Editing an antibody Fv against a YqgQ family protein

The target is a YqgQ family protein from Savagea: MYIKHELNEMYDVQQLLKQFNIFVYFGDQEADCILMQSELKDLFDSGMLEREDYIRAAAIVRQRLNLIKQEK

The starting Fv, with heavy (H:) and light (L:) chains each numbered sequentially: VH: EVQLVESGAEVKKPGASVKVSCKASGYDSSEYILTWVRQAPGQGLEWMGWIFALIDKANYAQRLQGRVTMTTDTSTSTAYMELRSLRSDDTAVYYCARVLGGPSSSSSRGFAPWGQGTLVTVSS VL: DIQMTQSPSSLSASVGDRVTITCRASQSIDIVLNWYQQKPGKAPKLLISAASILQSGVPSRFSGSGSGTDFTLTISSLQPDDFATYYCQQSRNLPVTFGQGTKLEIK

A model of the two together, with the target as the first chain:
């Protein structure tokens, strides 16, 4: 069981993942976002992450990824 | 089940380049991170960098920046590490290893499995 | 760079002893610490991930603990098969760094 917090920005998603001992850090912004998407999906598929939190966290990561791709 | 097999030992002259291969089997290579670690004779382990195959992006140890290139060929599930401008202190065993991810395998970015290692000897 | 300092650099112990190896990070790495065993002529083998998670196939006499900057690897009852060099490694920040190693010799 994880502690629910507000999910508004990337820092919150990182803190959510930290509760599961998941530290995504490859060192490239695009790579880190893609890896975070994969980790969030794995948590949801395994039943460890509730649907509402998964949807919100995934949206935050996707928005950040879209911004990164626009700046390239 | 996951196996990493590296190319054979190499002997090089200073100033040359070496390209070590690491062929993966038994897993989906498209979303994995592969790392390279070297170990000089009688010495500890030195991280060289890692590559995220899905987007062909690598991050290199700063000490090797400019001399190392890591690439992947997803059609053959093979990763490559090329080290250029070789010096005698580049003599080492070069390992590839998978970087672990996901909830069941730990999220600390541990390395398993490892290839068997490739000895690269740089001698004048 | 995060420096990882292991203690001791080498030690000798008898079969059945309780052995403790420590690893100190120069700054907090949370629990993002891994332990490896390496025997001569072989690749390292991952023993423990996330400071305390025992990997599949690793004997239960191995355990890990710690968070932040101070970590320990413990072998509760040393066996002859445990002769090896042990490395800690952090992946919290780039570059990834290893401790200098601890060579464990069986008396």
């Amino acid at each position: 069981m994880y502690i629910k917090h507000e999910l508004n920005e990337m820092y919150d998603v990182q803190q959510l993942l930290k509760q599961f001992n998941i530290f995504v850090y490859f060192g490239d912004q695009e790579a880190d976002c893609i890896l975070m998407q994969s980790e969030l999906k794995d948590l949801f598929d395994s039943g460890m992450l509730e649907r509402e939190d998964y949807i919100r966290a995934a949206a935050i990561v996707r928005q950040r990824l879209n911004l990164i791709k626009q700046e390239k | 089940e996951v196996q990493l097999v590296e190319s054979g030992a190499e002997v090089k002259k200073p100033g040359a380049s070496v390209k070590v291969s690491c062929k993966a089997s038994g897993y989906d290579s498209s979303e994995y991170i592969l790392t390279w670690v070297r170990q000089a004779p009688g010495q500890g382990l030195e991280w060289m960098g890692w590559i995220f195959a899905l987007i062909d992006k690598a991050n290199y140890a700063q000490r090797l920046q400019g001399r190392v290139t890591m690439t992947t060929d997803t059609s053959t599930s093979t990763a490559y590490m090329e080290l250029r401008s070789l010096r005698s202190d580049d003599t080492a065993v070069y390992y590839c290893a998978r970087v672990l991810g996901g909830p069941s395998s730990s999220s600390s970015r541990g390395f398993a499995p490892w290839g068997q290692g490739t000895l690269v000897t740089v001698s004048s | 760079d995060i420096q990882m300092t292991q203690s001791p650099s080498s030690l000798s112990a008898s079969v059945g002893d309780r052995v403790t190896i420590t690893c100190r990070a120069s700054q907090s790495i949370d629990i993002v610490l891994n332990w490896y065993q390496q025997k001569p002529g072989k690749a390292p083998k991952l023993l423990i991930s996330a400071a305390s998670i025992l990997q599949s196939g690793v004997p239960s006499r191995f355990s890990g603990s710690g968070s932040g900057t101070d970590f320990t690897l413990t072998i509760s009852s040393l066996q002859p098969d445990d002769f090896a060099t042990y490395y800690c490694q952090q992946s919290r920040n780039l570059p990834v760094t290893f401790g200098q190693g601890t060579k464990l010799e069986i008396k």

Every structure and binding effect here is a computed prediction, and none is an experimental finding.

The first candidate has tyrosine in place of H:Phe52, tyrosine in place of L:Asn93 and valine in place of L:Leu94. H:Phe52, in CDR-H2, rests on the target's Phe26, Ala31, Ile34 and Leu35, while in CDR-L3, L:Asn93 grazes target Tyr25 and L:Leu94 lies against it. The set is predicted to be tolerated. H:Tyr52 keeps all those partners, probably because the ring survives, and both new light-chain residues meet Tyr25. The starting design remains the template, our best so far.

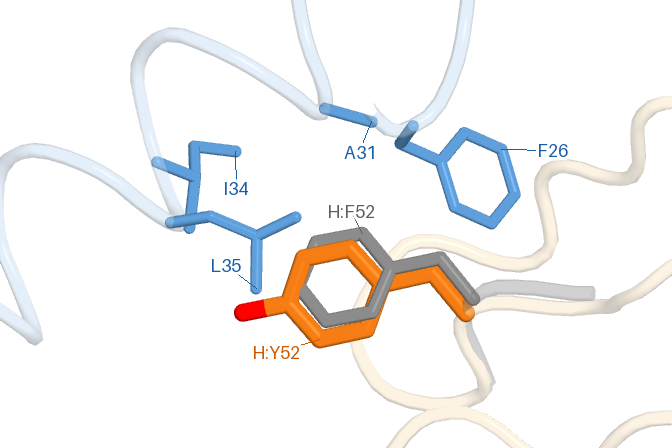
Tyrosine in place of H:Phe52 by Phe26, Ala31, Ile34 and Leu35, with the old side chain gray, the new orange and target residues blue. Throughout, dashed lines are the polar contacts of just the one model drawn; only those that persist from model to model count as bonds in the text.

Next comes valine in place of both H:Leu54, which brushes target Ile34, and H:Ile55, which covers the helical Glu30, Ala31 and Ile34. This pair is predicted to be damaging. H:Val54 settles on Ile34 and H:Val55 keeps the same neighbors, so the contacts offer little explanation, though shorter side chains may bury less surface.

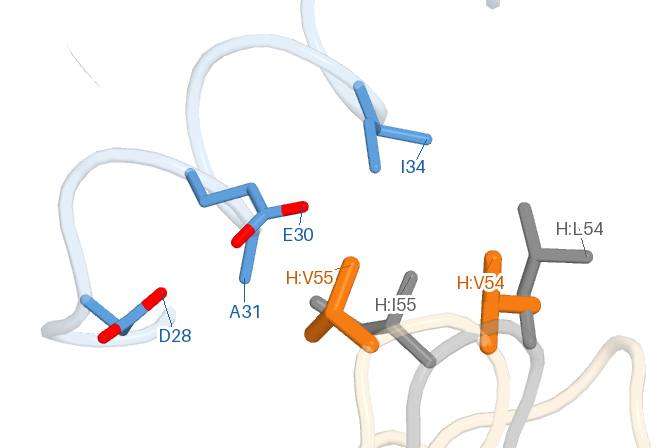
Valines in place of H:Leu54 and H:Ile55, near target Glu30, Ala31 and Ile34.

Now take methionine in place of H:Ile51, arginine in place of H:Gly102 and histidine in place of H:Ser107. The isoleucine skims target Phe26. In CDR-H3, the glycine backbone hydrogen-bonds to Glu39, and the serine bonds to the backbone of Asn21 and touches Ile22. The prediction is that these edits are damaging. H:Met51 changes little and H:Arg102 bonds to Ser38, but both original hydrogen bonds disappear, a plausible cost.

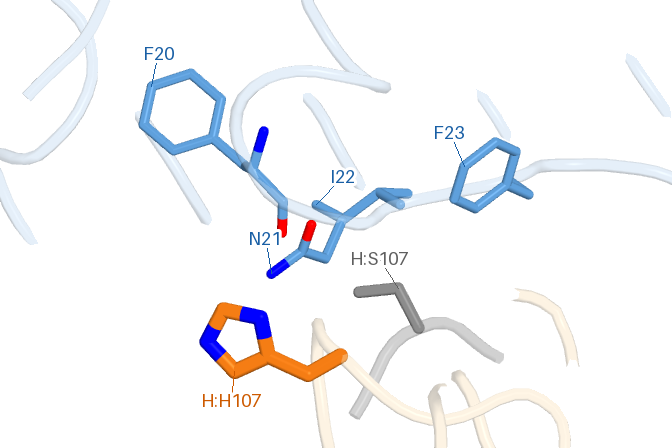
Histidine in place of H:Ser107, near target Phe20, Asn21 and Ile22.

Another candidate puts alanine in place of H:Pro103, threonine in place of H:Arg109 and isoleucine in place of L:Asn93. The proline leans on target Asp42, and the other two have only glancing contacts around Tyr25. These edits are predicted to be tolerated, with no gain. Contact thins at all three positions, suggesting that they contribute little in this template.

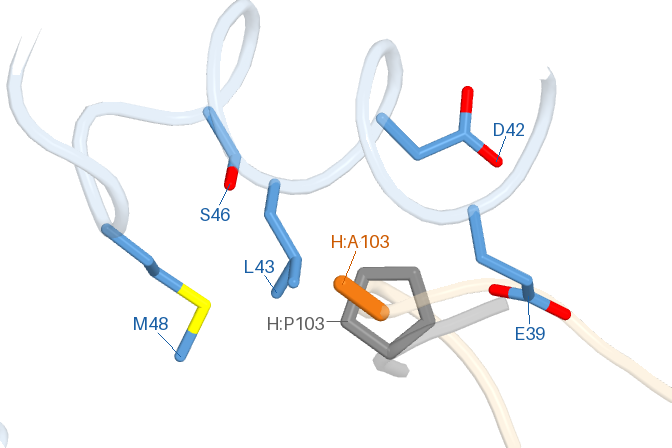
Alanine in place of H:Pro103, near target Glu39, Asp42 and Leu43.

Tyrosine in place of H:Phe52, on the hydrophobic patch, returns with lysine in place of H:Gly102, the partner of target Glu39. Here the combination is predicted to be damaging. The tyrosine keeps its contacts, but the lysine loses the backbone bond and hardly reaches Glu39 or Asp42. Since tyrosine was tolerated earlier, lysine is the likelier cause, despite its complementary charge.

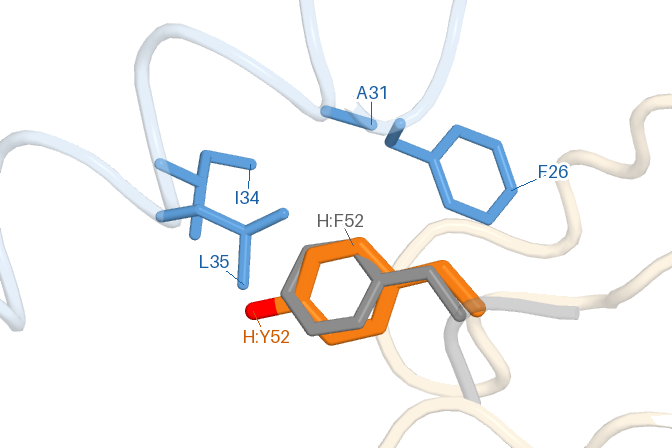
Tyrosine in place of H:Phe52, among target Phe26, Ala31, Ile34 and Leu35.

Consider methionine in place of H:Gly102, proline in place of H:Ser107 and proline in place of L:Ile31. The first two hydrogen-bond to target Glu39 and Asn21, and the CDR-L1 isoleucine sits against Asn21. Together the edits are predicted to be damaging. H:Met102 finds Leu35 and H:Pro107 touches Asn21, while L:Pro31 makes only faint contact. The added packing apparently cannot repay the lost bonds.

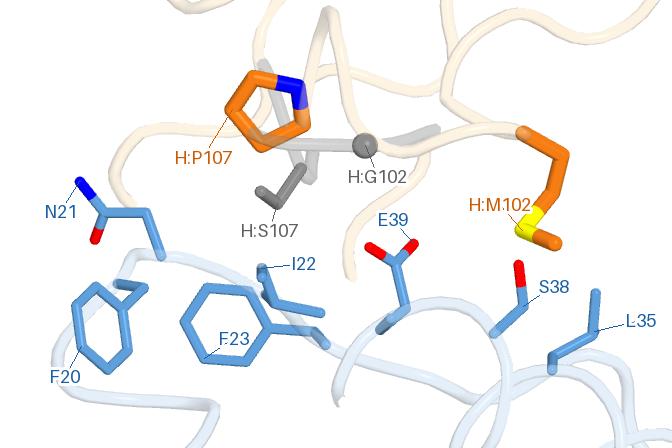
Proline in place of H:Ser107 and methionine in place of H:Gly102, near target Asn21, Leu35 and Glu39.

Then we have histidine in place of H:Gly102, at target Glu39, and tyrosine in place of L:Ile31, at Asn21. These are predicted to be damaging. The histidine bonds to Asp42 and the tyrosine reaches Lys18, but the backbone bond to Glu39 goes, as does the contact of L:Asp30 with target Phe23. The larger rings may displace their loops.

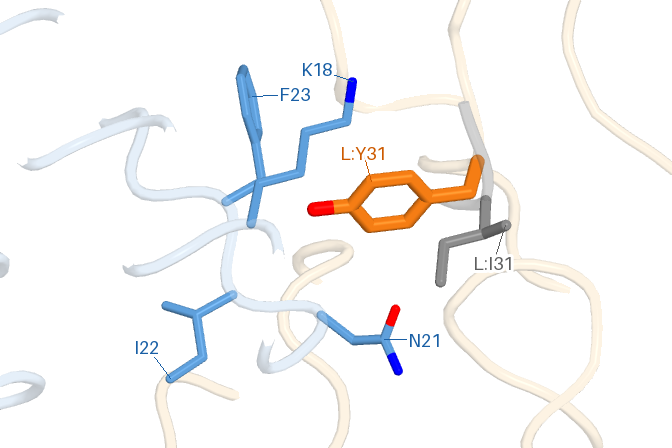
Tyrosine in place of L:Ile31, near target Lys18, Asn21 and Phe23.

The same tyrosine in place of L:Ile31 now accompanies glutamate in place of H:Phe52, on the hydrophobic patch, and glycine in place of H:Arg109, which skirts target Phe23 through Tyr25 and Leu35. This set is predicted to be severely damaging. No reliable bound arrangement emerges, so the new contacts are unknown. Burying a carboxylate against nonpolar residues is a likely problem, although that edit is not isolated.

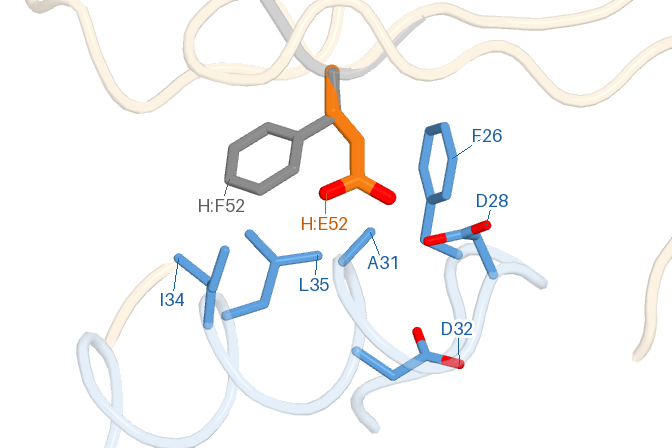
Glutamate in place of H:Phe52, laid onto the earlier pose near target Phe26, Ala31, Ile34 and Leu35.

The next candidate carries isoleucine in place of H:Phe52, isoleucine in place of L:Arg92 and valine in place of L:Leu94. The originals contact the hydrophobic patch, target Phe23 and target Tyr25, respectively. The result is predicted to be damaging. L:Val94 holds Tyr25, but H:Ile52 loses Ala31 and Ile34, and L:Ile92 leaves Phe23. Spanning the patch may take a ring's breadth as well as hydrophobicity.

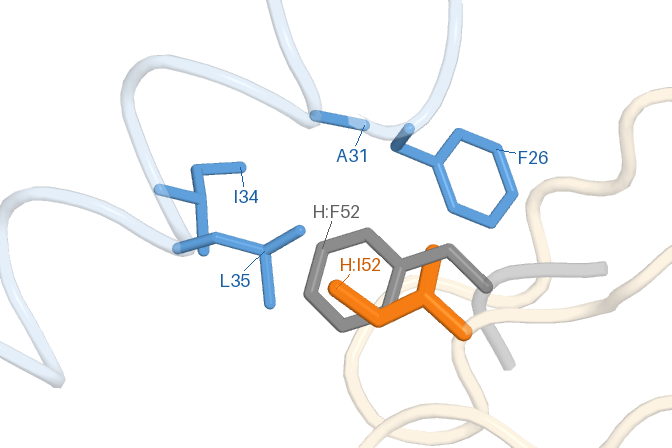
Isoleucine in place of H:Phe52, by target Phe26, Ala31, Ile34 and Leu35.

We turn to threonine in place of H:Ser107, bonded to target Asn21, and tyrosine in place of L:Leu94, against Tyr25. Their effect is predicted to be damaging. Yet the hydrogen bond and the Tyr25 contact both persist, and H:Asn59 gains contacts with Phe26 and Gly27. The interface does not explain this one.

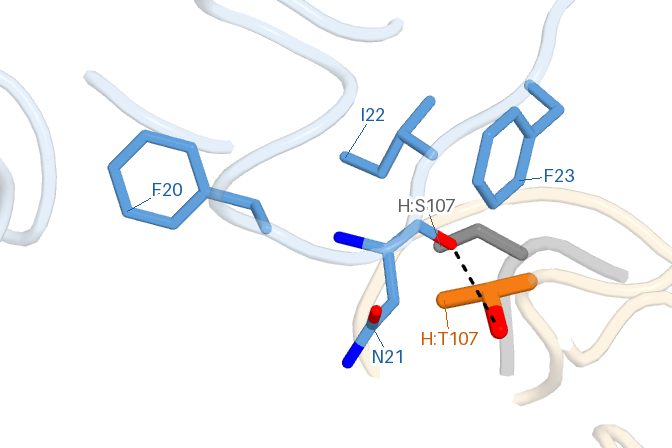
Threonine in place of H:Ser107, near target Asn21 and Ile22.

What about asparagine in place of H:Gly102, at target Glu39, with tryptophan in place of L:Arg92, at Phe23? The pair is predicted to be tolerated, leaving the template unchanged. The asparagine rests on Glu39 without the backbone bond, the tryptophan stays on Phe23, and L:Asn93 gains a hydrogen bond to Tyr25. That backbone bond therefore seems dispensable, perhaps when the replacement is compact or other contacts compensate.

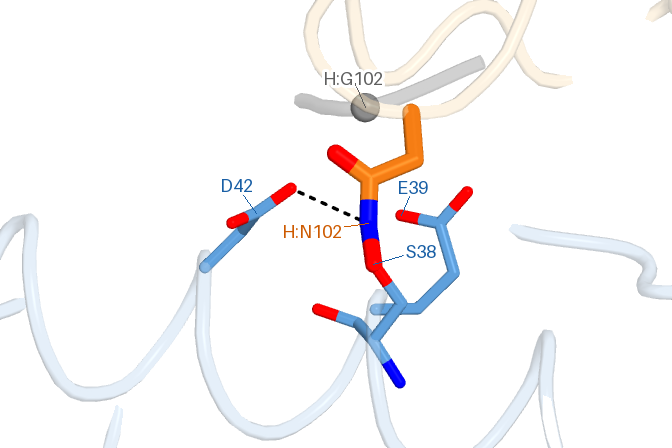
Asparagine in place of H:Gly102, near target Ser38, Glu39 and Asp42.

Now come proline in place of H:Leu100 and threonine in place of H:Ser105, two CDR-H3 residues with no steady hold on the target. The pair is predicted to be advantageous, and both edits enter the template. Neither new residue makes steady contact, though H:Asn59 gains a bond to the backbone of target Phe26 and L:Arg92 leaves Phe23. That bond also appeared in damaging candidates, so a change in loop shape or stiffness is the more plausible reason.

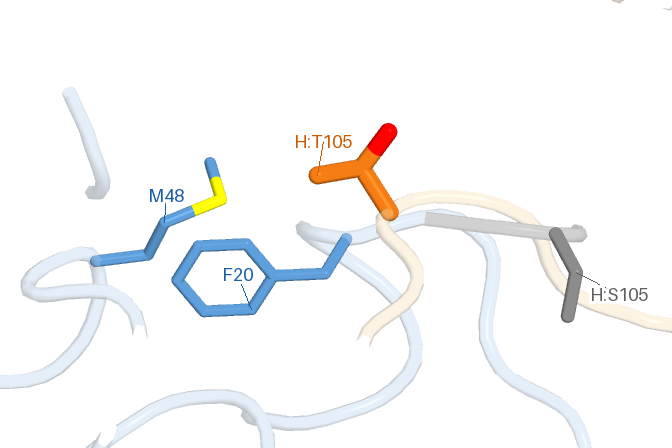
Threonine in place of H:Ser105, with the old binder laid onto the new pose, and target Phe20 and Met48.

On this template we try proline in place of H:Ile33, valine in place of L:Ile31 and aspartate in place of L:Asn93. H:Ile33, in CDR-H1, touches target Phe26 and Leu35, L:Ile31 now meets both Asn21 and Phe23, and L:Asn93 grazes Tyr25. These edits are predicted to be tolerated, and none is adopted. The proline keeps both partners, the valine keeps Phe23, and the aspartate stays peripheral, so the smaller nonpolar residues seem sufficient.

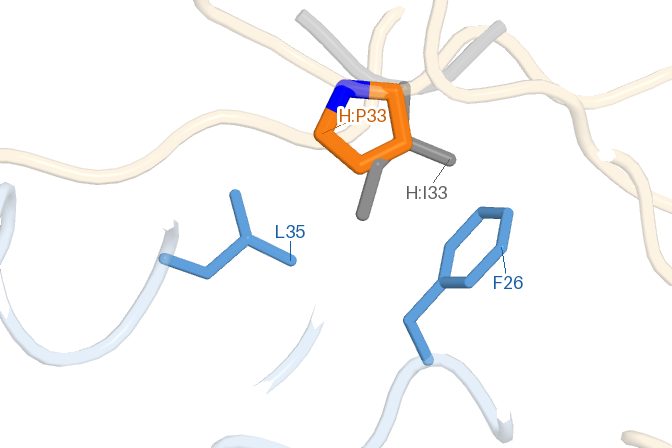
Proline in place of H:Ile33, against target Phe26 and Leu35.

Proline in place of H:Ile33 and aspartate in place of L:Asn93 appear again, at the same sites, with lysine in place of H:Leu54, which only brushes target Ile34. This combination is predicted to be advantageous, and the template takes all three. The lysine lies along Ile34, H:Trp50 gains Tyr25, and H:Arg109 packs against Phe23. Lysine may suit this acidic helix, but it forms no salt bridge, and since L:Ile31 also differs from the previous candidate, the credit is uncertain.

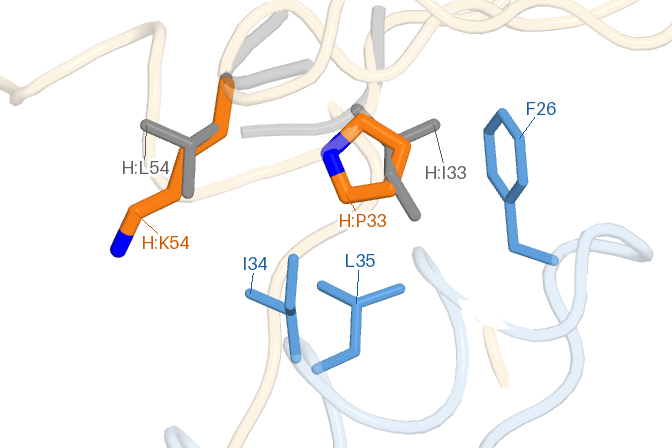
Proline in place of H:Ile33 and lysine in place of H:Leu54, near target Phe26, Ile34 and Leu35.

Next is tyrosine in place of H:Ala58, at the fringe of target Phe26, with phenylalanine in place of H:Arg109, which now both touches Phe23 and bonds to its backbone. Severely damaging is the prediction for this pair. H:Phe109 still touches Phe23 but cannot supply the hydrogen bond, H:Tyr58 stays marginal, and a new salt bridge from H:Lys57 to target Asp28 does not compensate. Threonine at H:109 was tolerated before that bond formed, so the position may have grown in importance, or the added bulk may fit poorly.

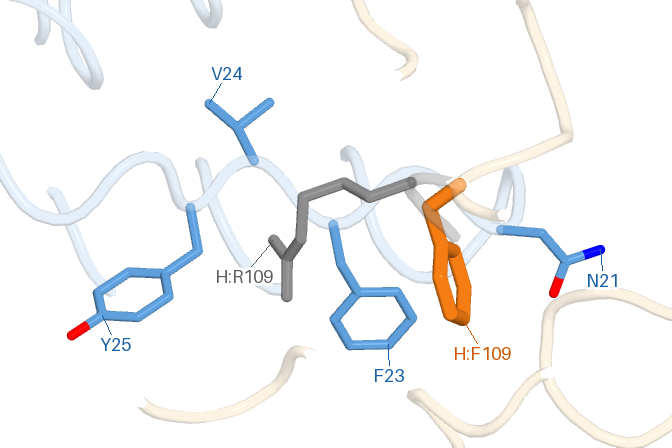
Phenylalanine in place of H:Arg109, near target Asn21, Phe23 and Tyr25.

In CDR-L2 we put proline in place of L:Ala50, which now contacts target Asn21, and lysine in place of L:Ile53, which skims it. Both together are predicted to be tolerated, and the template stays. The proline retains Asn21 and the lysine has no steady partner, as might be expected at a permissive edge.

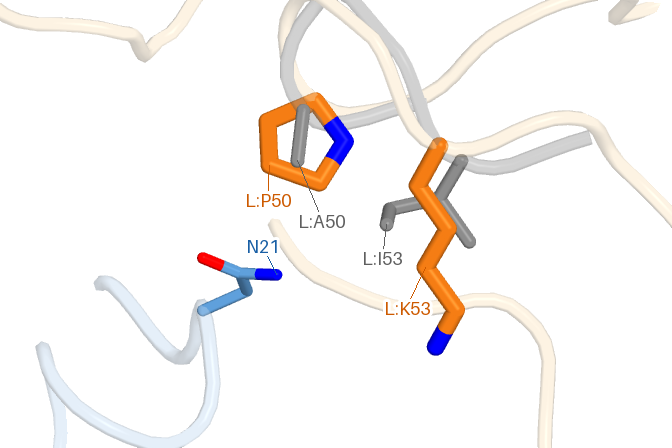
Proline in place of L:Ala50 and lysine in place of L:Ile53, near target Asn21.

Take now alanine in place of H:Val99, lysine in place of H:Pro103 and valine in place of L:Ile31. H:Val99 has no steady target contact, while the proline currently rests on Leu43 and Met48, and the isoleucine on Phe23. The set is predicted to be advantageous and becomes the template. H:Ala99 stays clear of the target, L:Val31 moves to Asn21, and H:Lys103 only grazes Ser38, Glu39 and Asp42. However, the H:Gly102 backbone bonds to Ser38 and Glu39, and H:Ser104 meets Ile22, suggesting that the loop seats better as a whole.

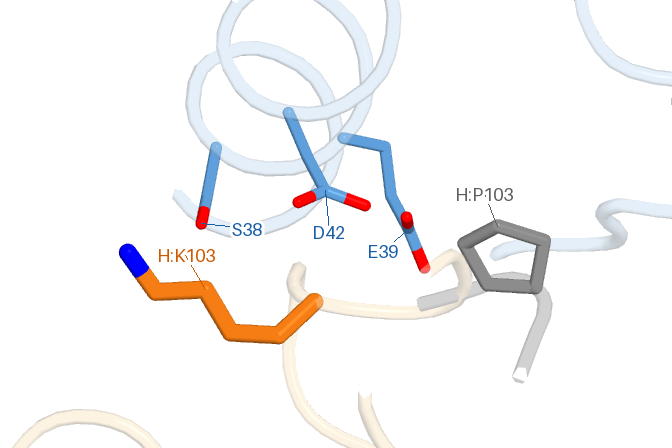
Lysine in place of H:Pro103, with the old binder laid onto the new pose, near target Ser38, Glu39 and Asp42.

This is the best design overall, predicted to be far better than the start, with a confidently modelled interface. It carries H:Pro33, H:Lys54, H:Ala99, H:Pro100, H:Lys103, H:Thr105, L:Val31 and L:Asp93.

Its sequence is: VH: EVQLVESGAEVKKPGASVKVSCKASGYDSSEYPLTWVRQAPGQGLEWMGWIFAKIDKANYAQRLQGRVTMTTDTSTSTAYMELRSLRSDDTAVYYCARAPGGKSTSSSRGFAPWGQGTLVTVSS VL: DIQMTQSPSSLSASVGDRVTITCRASQSIDVVLNWYQQKPGKAPKLLISAASILQSGVPSRFSGSGSGTDFTLTISSLQPDDFATYYCQQSRDLPVTFGQGTKLEIK

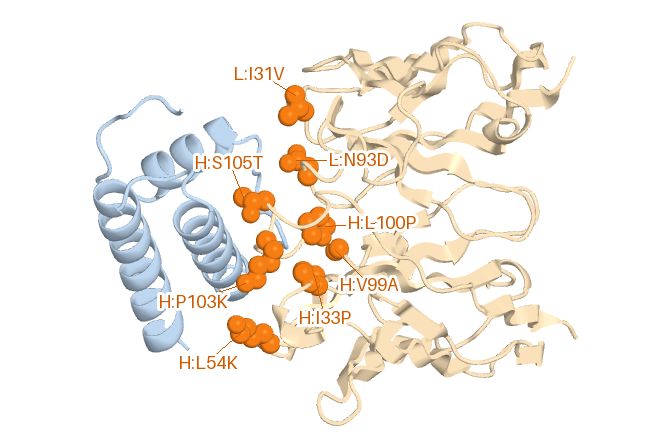
The final complex, with the target pale blue, the binder pale orange and side chains that differ from the start as orange spheres.

So what does this target want? The predictions favor a nonpolar cover over its Phe26, Ala31, Ile34 and Leu35, with an aromatic ring at H:52, tryptophan at H:50, isoleucine at H:55 and proline or isoleucine at H:33. Along the helix from Ser38 to Ser46, they favor a CDR-H3 that offers its backbone and small hydroxyl groups, through H:Gly102, H:Ser104 and H:Thr105. The target's loop backbone takes hydrogen bonds from H:Trp50, H:Asn59 and H:Arg109. On the light chain, L:Val31, L:Val32 and L:Leu94 cover Asn21, Phe23 and Tyr25, while L:Asp30 pairs with Lys18.

Because the edits came in groups, the cautions are inferences. The predictions argue against a negative charge or a ringless residue at H:52, long or bulky side chains at H:102, replacing H:Ser107, shortening H:Leu54 and H:Ile55 together, and paired aromatics at H:58 and H:109. They favor keeping the hydrophobic center covered while adjusting the loop residues around it, including those that scarcely touch the target.